Student: The target is an SRPBCC family protein from Actinomycetes: MAVSSELSAEPEKVWARAIDPSGINDELRPLMRMTVPRGLPDFGLADPEPGNIGRSWLLLFGFLPFDYDDLNIVRLEPGRSFLERSSMLSMRLWEHERTLDPLGSDRCRLTDRVAWEPRLPLPGRLFRPLVRAIFKHRHRRLRRARYASNR

The starting antibody Fv, numbered sequentially along each chain, is: VH: EVQLQQSGPGLVKPSQTLSLTCAISGDSITNDDAEWNWIRQSPSRGLEWLGRTFYNDKFINDYAVSVKSRITINPDTSKNQFSLQLNSVTPEDTAVYYCARKVGMTFRRRFLQEEVVWGQGTMVTVSS VL: QAVVTQPASVSGSPGQSITISCTGTSSDVGRYYLISWYQQHPGKAPKLIIYEDSKRRSGISYRFSGSKSGNTASLTISGLQAEDEANYYCSSGPRLESFGGGTKVTVL

Tutor: All structures and binding outcomes here are computed predictions, not measurements.

Student: Which direction does binding move with heavy-chain D33->L?

Tutor: Nowhere; predicted binding stays flat. In CDR-H1, D33 hydrogen-bonds to the backbone of target M1. Leucine gives up that bond and only grazes target M1 and V114, while heavy-chain D32 gains contact with target A2. The starting design remains the current lead.

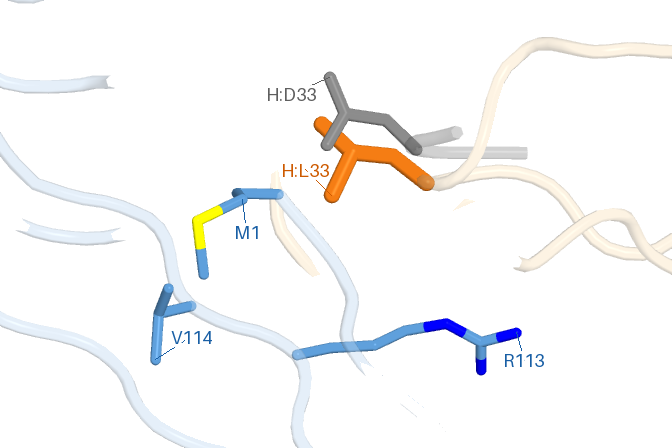
Heavy-chain D33->L is shown near target M1, R113 and V114, with the old side chain gray, the new one orange and target residues blue. Here and below, any dashes link polar atoms that lie close in one sampled model; some don't hold up in repeat predictions, and the text doesn't count them.

Student: Is heavy-chain F107->R beneficial, detrimental or neutral?

Tutor: Detrimental, as predicted binding falls. This CDR-H3 phenylalanine brushes target E95, and arginine merely brushes target E117. It may pay for carrying a charge without forming a salt bridge, though such faint contacts explain little. The edit is dropped.

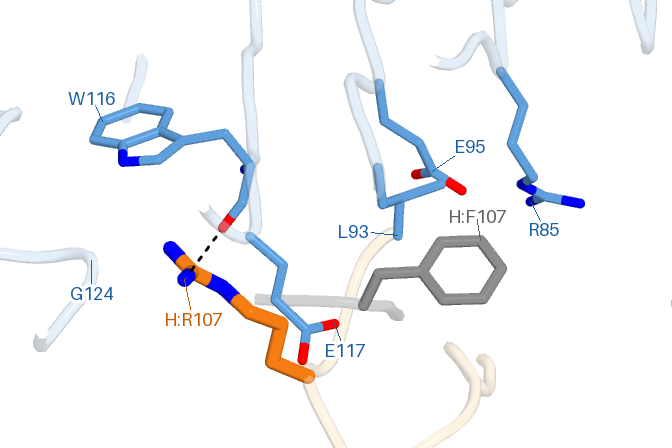
Heavy-chain F107->R is shown with target L93, E95, W116 and E117.

Student: Would heavy-chain F54->W + F111->V strengthen the grip?

Tutor: Yes, the pair strengthens predicted binding. In CDR-H2, F54 hardly reaches target R109, T111 and R113, whereas the broader tryptophan rests against target S4, T111 and R113. Position 111 in CDR-H3 makes no lasting contact either way, but heavy-chain F107 now meets target W116. Better coverage of the target's strands is a plausible reason, although the edits cannot be credited separately. Both enter the current lead.

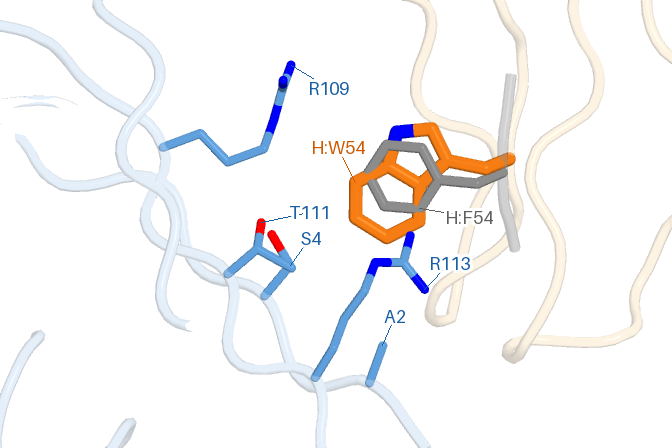
Heavy-chain F54->W is shown with target S4, R109, T111 and R113.

Student: What does light-chain L34->F do to the interaction?

Tutor: It tightens the modelled interaction. In CDR-L1, leucine lies against target R75; phenylalanine keeps that contact and reaches target L83 too. A flat ring probably suits the arginine and the greasy leucine alike. Elsewhere, heavy-chain R110 gains contact with target E117, and light-chain Y32 leaves target L76. F34 is carried forward.

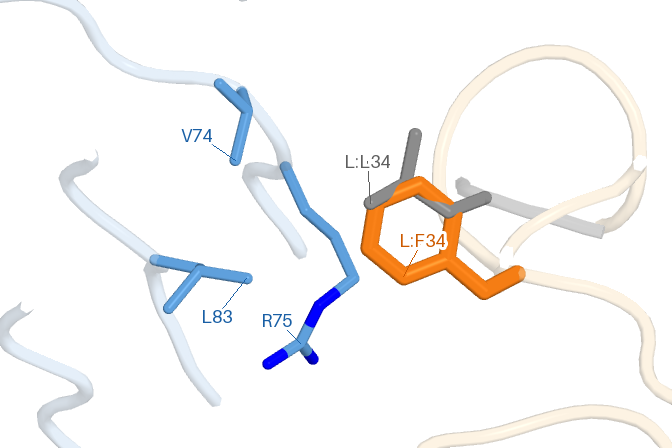
Light-chain L34->F is shown with target V74, R75 and L83.

Student: Which way does binding go with heavy-chain D33->N?

Tutor: Downward, in the prediction. Asparagine keeps the hydrogen bond to target M1's backbone, but heavy-chain R110 loses its salt bridge with target E117, and heavy-chain F107 leaves target A115. Lost charge alone is a poor explanation, since leucine was tolerated here in the starting design. D33 stays.

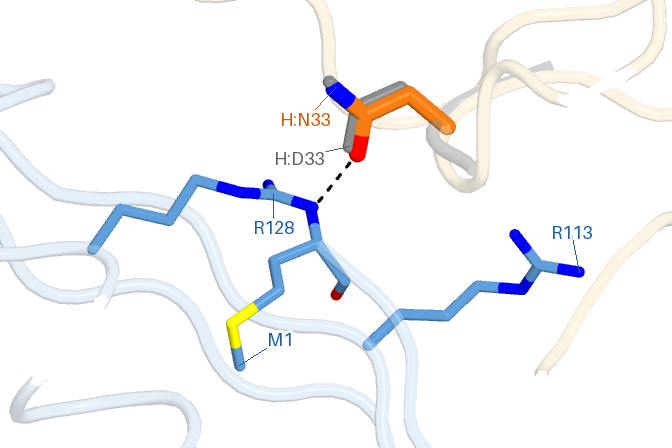
Heavy-chain D33->N is shown with target M1, R113 and R128.

Student: Which label fits light-chain R95->T: beneficial, detrimental or neutral?

Tutor: Neutral, by prediction. This CDR-L3 arginine forms a salt bridge with target D101, while the short threonine finds no regular partner. That bridge appears dispensable. The current lead is unchanged.

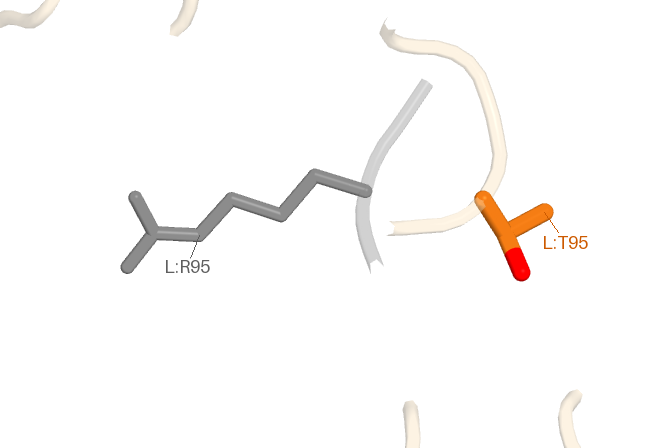
Light-chain R95->T is shown with the old binder laid onto the new pose and no target residue close enough to draw.

Student: Would heavy-chain Q113->L give a firmer hold?

Tutor: No, predicted binding stays roughly where it was. Neither residue at this CDR-H3 position engages the target consistently, so the added hydrophobicity seems to have nothing to work on. Q113 remains.

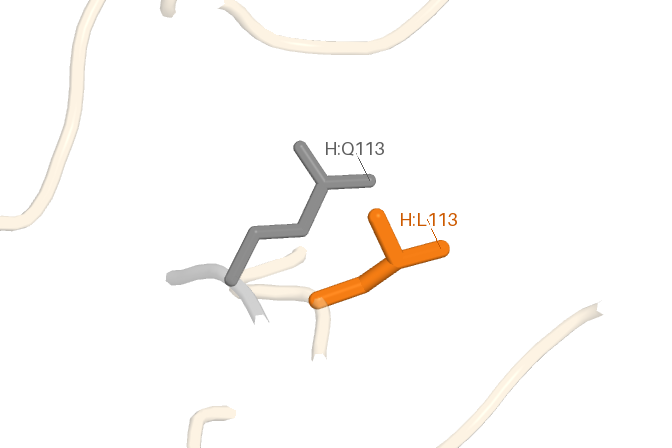
Heavy-chain Q113->L is shown with no target residue close enough to draw.

Student: How does heavy-chain E115->L affect the interaction?

Tutor: The modelled interaction holds. This CDR-H3 position also lacks a stable target contact before and after. Heavy-chain F107 and R110 lose touch with target E117 while heavy-chain M105 meets target V114, with no net gain. The edit is set aside.

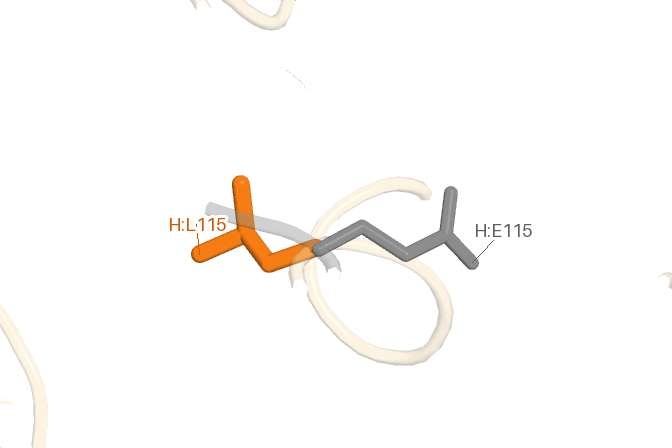
Heavy-chain E115->L is shown with no target residue near enough to appear.

Student: Where does heavy-chain F107->W take binding?

Tutor: Nowhere; the prediction is level. In the current lead, F107 nestles against target L93, A115, W116 and E117. Tryptophan keeps all but E117, so its extra bulk apparently finds no further useful surface. F107 stays.

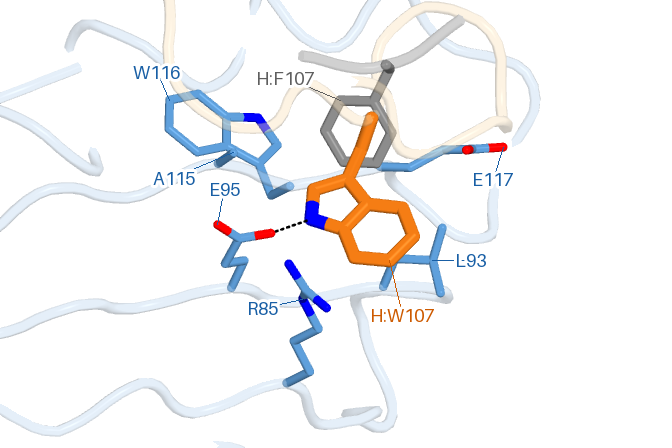
Heavy-chain F107->W is shown with target L93, A115, W116 and E117.

Student: Is heavy-chain D33->F + light-chain K55->Y beneficial, detrimental or neutral?

Tutor: Strongly detrimental in the prediction. Phenylalanine trades the hydrogen bond to target M1 for contact with target M1 and A115. In CDR-L2, tyrosine removes a positive charge near target R85 but makes no firm contact. Heavy-chain D32 also loses its salt bridge to target R132, and light-chain F34 leaves target L83. Neither edit can be blamed alone, and both are discarded.

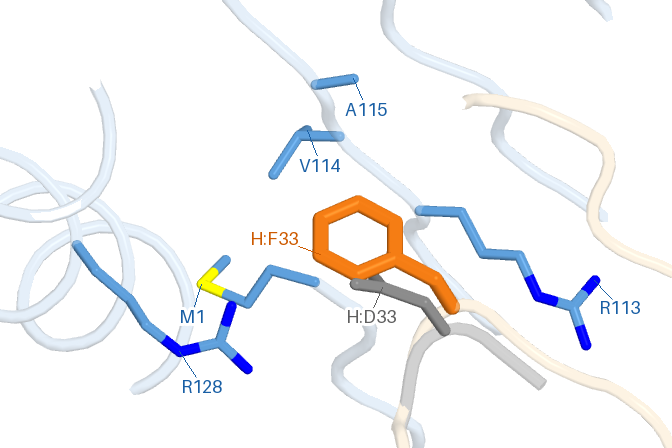
Heavy-chain D33->F is shown with target M1, R113, A115 and R128.

Student: Would heavy-chain D57->R strengthen the grip?

Tutor: No, it greatly weakens the predicted grip. D57 in CDR-H2 forms salt bridges with target R132 and K136, both in a helix. With arginine, the complex cannot be placed reliably, so its contacts are unknown. Replacing attraction with repulsion is the likely cause. D57 is retained.

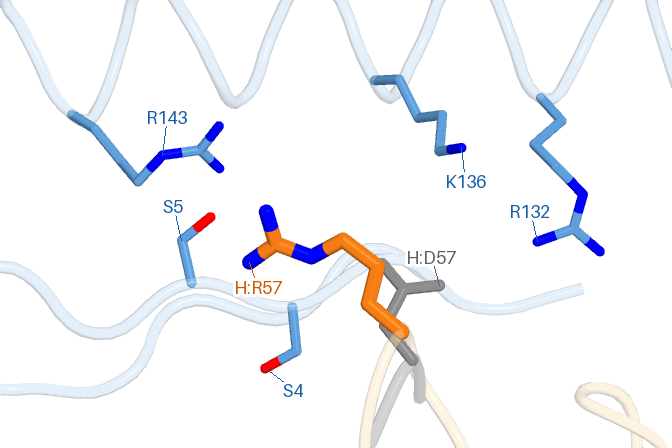
Heavy-chain D57->R is shown with target S4, R132, K136 and R143.

Student: What does heavy-chain N56->A do to the interaction?

Tutor: It tightens the predicted interaction. This CDR-H2 asparagine hydrogen-bonds to the backbone of target A2 and S4 and lies against target V3 and S4. Alanine simply touches target A2. Meanwhile, heavy-chain D32 exchanges its bridge to target R132 for a hydrogen bond to target A2's backbone, and heavy-chain W54 gains contact with target R113. The smaller residue may let its neighbours settle more closely. A56 joins the current lead.

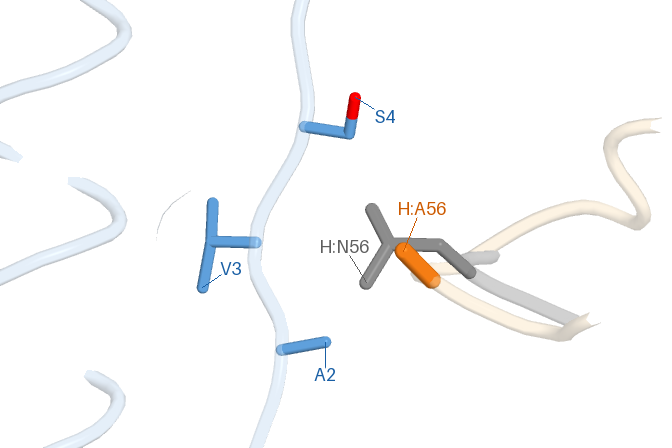
Heavy-chain N56->A is shown with target A2, V3 and S4.

Student: Which direction does binding move with heavy-chain D57->Y?

Tutor: Sharply downward, as modelled. Tyrosine leans against target S4 and gives up the bridges to target R132 and K136. New bridges from heavy-chain D32 to target R132 and heavy-chain D33 to target R128 do not compensate. Since a neutral replacement also suffers, the negative charge itself probably matters. D57 stays.

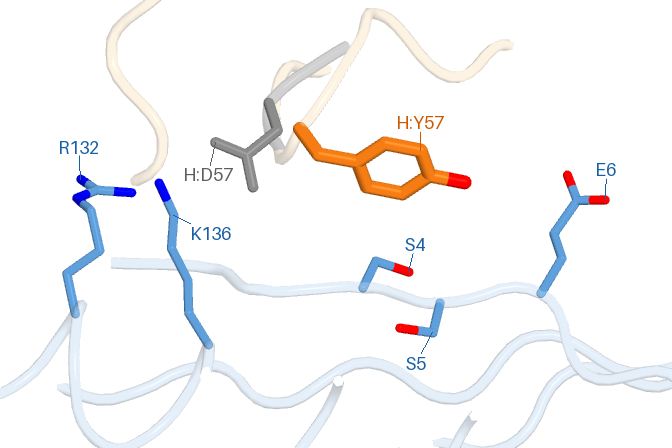
Heavy-chain D57->Y is shown with target S4, R132 and K136.

Student: Would you call heavy-chain F107->Y + light-chain Y32->T beneficial, detrimental or neutral?

Tutor: Neutral, according to the prediction. The new tyrosine only skims target W116 and E117, leaving target L93 and A115. In CDR-L1, threonine keeps contact with target E77 but loses P78. Light-chain P94 gains contact with target R75, and light-chain R95 bridges to target E97, perhaps offsetting the losses. Neither edit is kept.

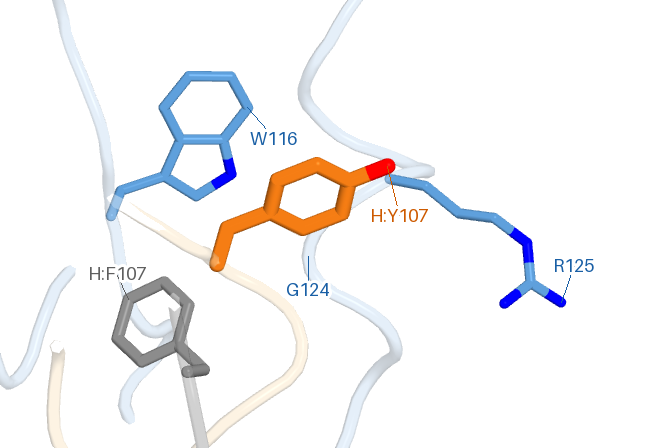
Heavy-chain F107->Y is shown with target W116, G124 and R125, with the old binder laid onto the new pose.

Student: Would heavy-chain D32->Y improve the hold?

Tutor: No, the predicted hold becomes far weaker. In CDR-H1, D32 touches target M1, hydrogen-bonds to target A2's backbone, bridges to target R128 and bonds to target R113 through its own backbone. Tyrosine touches target M1 and A2 and hydrogen-bonds to target R132, but loses all those earlier polar links. A compact acid seems to suit this basic pocket much better. D32 remains.

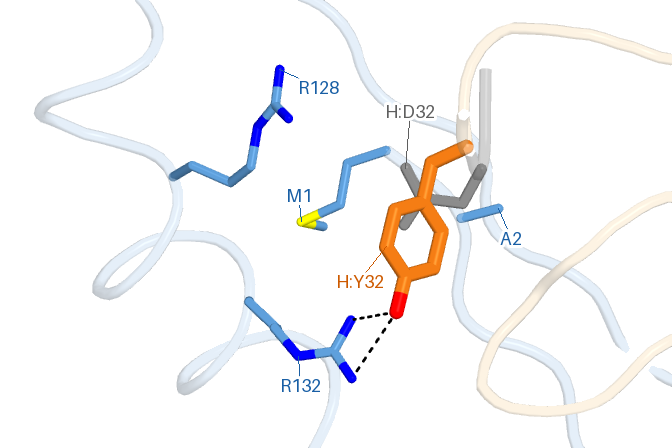
Heavy-chain D32->Y is shown with target M1, A2, R128 and R132.

Student: What happens to the interaction with heavy-chain I60->Y + R110->F?

Tutor: Nothing notable; the computed interaction holds. In CDR-H2, tyrosine keeps isoleucine's contact with target R109 and adds a backbone hydrogen bond to target S4. In CDR-H3, phenylalanine stays against target R92 without the charge repulsion, but loses target E117. Heavy-chain D32, E35 and W54 each give up a contact with target R113, so gains and losses may cancel. The current lead stands.

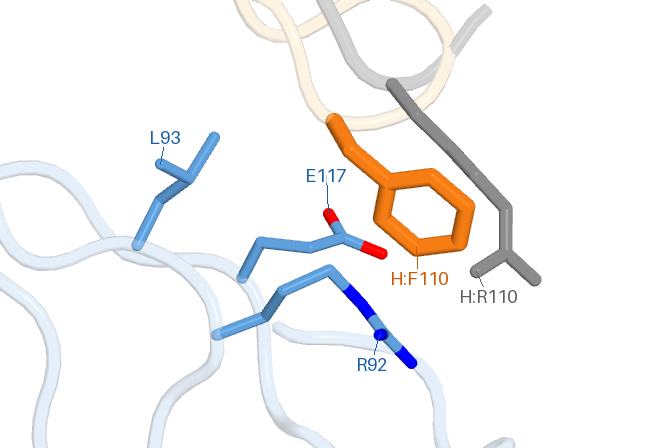
Heavy-chain R110->F is shown with target R92, L93 and E117.

Student: Which way does heavy-chain F107->D move binding?

Tutor: Neither way; predicted binding is about the same. Aspartate loses target L93, A115 and E117, but still touches target W116 and forms a salt bridge with target R128. That basic neighbour might explain why an acid is tolerated where arginine was not, though arginine was tried in the starting design. F107 stays.

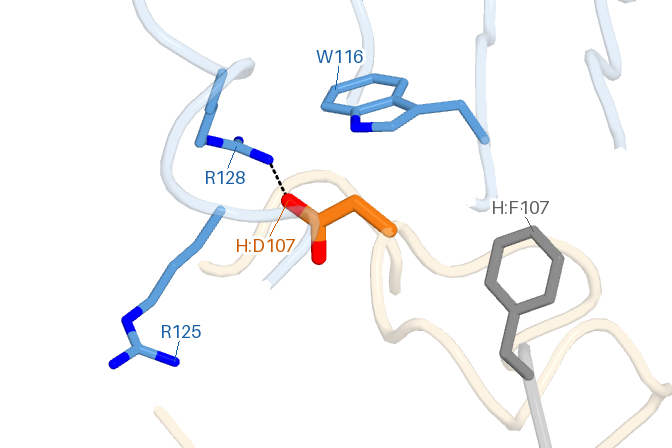
Heavy-chain F107->D is shown with target W116, R125 and R128, with the old binder laid onto the new pose.

Student: Which design comes out best overall?

Tutor: The one carrying heavy-chain F54->W + N56->A + F111->V and light-chain L34->F. It is predicted to bind far better than the start, with a confidently modelled interface. Its sequence is: VH: EVQLQQSGPGLVKPSQTLSLTCAISGDSITNDDAEWNWIRQSPSRGLEWLGRTWYADKFINDYAVSVKSRITINPDTSKNQFSLQLNSVTPEDTAVYYCARKVGMTFRRRVLQEEVVWGQGTMVTVSS VL: QAVVTQPASVSGSPGQSITISCTGTSSDVGRYYFISWYQQHPGKAPKLIIYEDSKRRSGISYRFSGSKSGNTASLTISGLQAEDEANYYCSSGPRLESFGGGTKVTVL

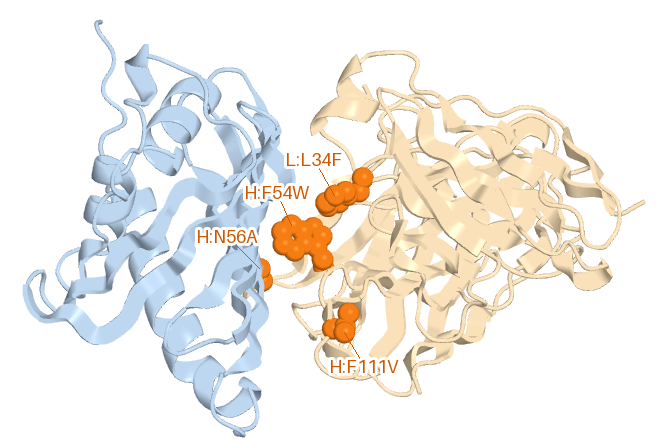
The final complex is shown with the target pale blue, the binder pale orange and side chains that differ from the start as orange spheres.

Student: So what does this target want from a binder?

Tutor: Above all, the predictions favor acids facing its basic helical residues: heavy-chain D57 at target R132 and K136, and heavy-chain D32 at target R128. Further salt bridges, untested by edits, join heavy-chain E35 to target R113, heavy-chain D62 to target R109 and light-chain E52 to target R85.

Along the strands, they favor a small residue at heavy-chain 56 beside target A2 and an aromatic ring at light-chain 34 against target R75. Heavy-chain W54 covers target S4, T111 and R113, though its predicted benefit is shared with heavy-chain V111. Heavy-chain 107, beside target W116, accepts several aromatics or aspartate without improvement.

The predictions argue against replacing heavy-chain D32 or D57, and against arginine at heavy-chain 107 or asparagine at heavy-chain 33. They also disfavor combining heavy-chain F33 with light-chain Y55, and show no gain from adding leucine at CDR-H3 positions that do not engage the target.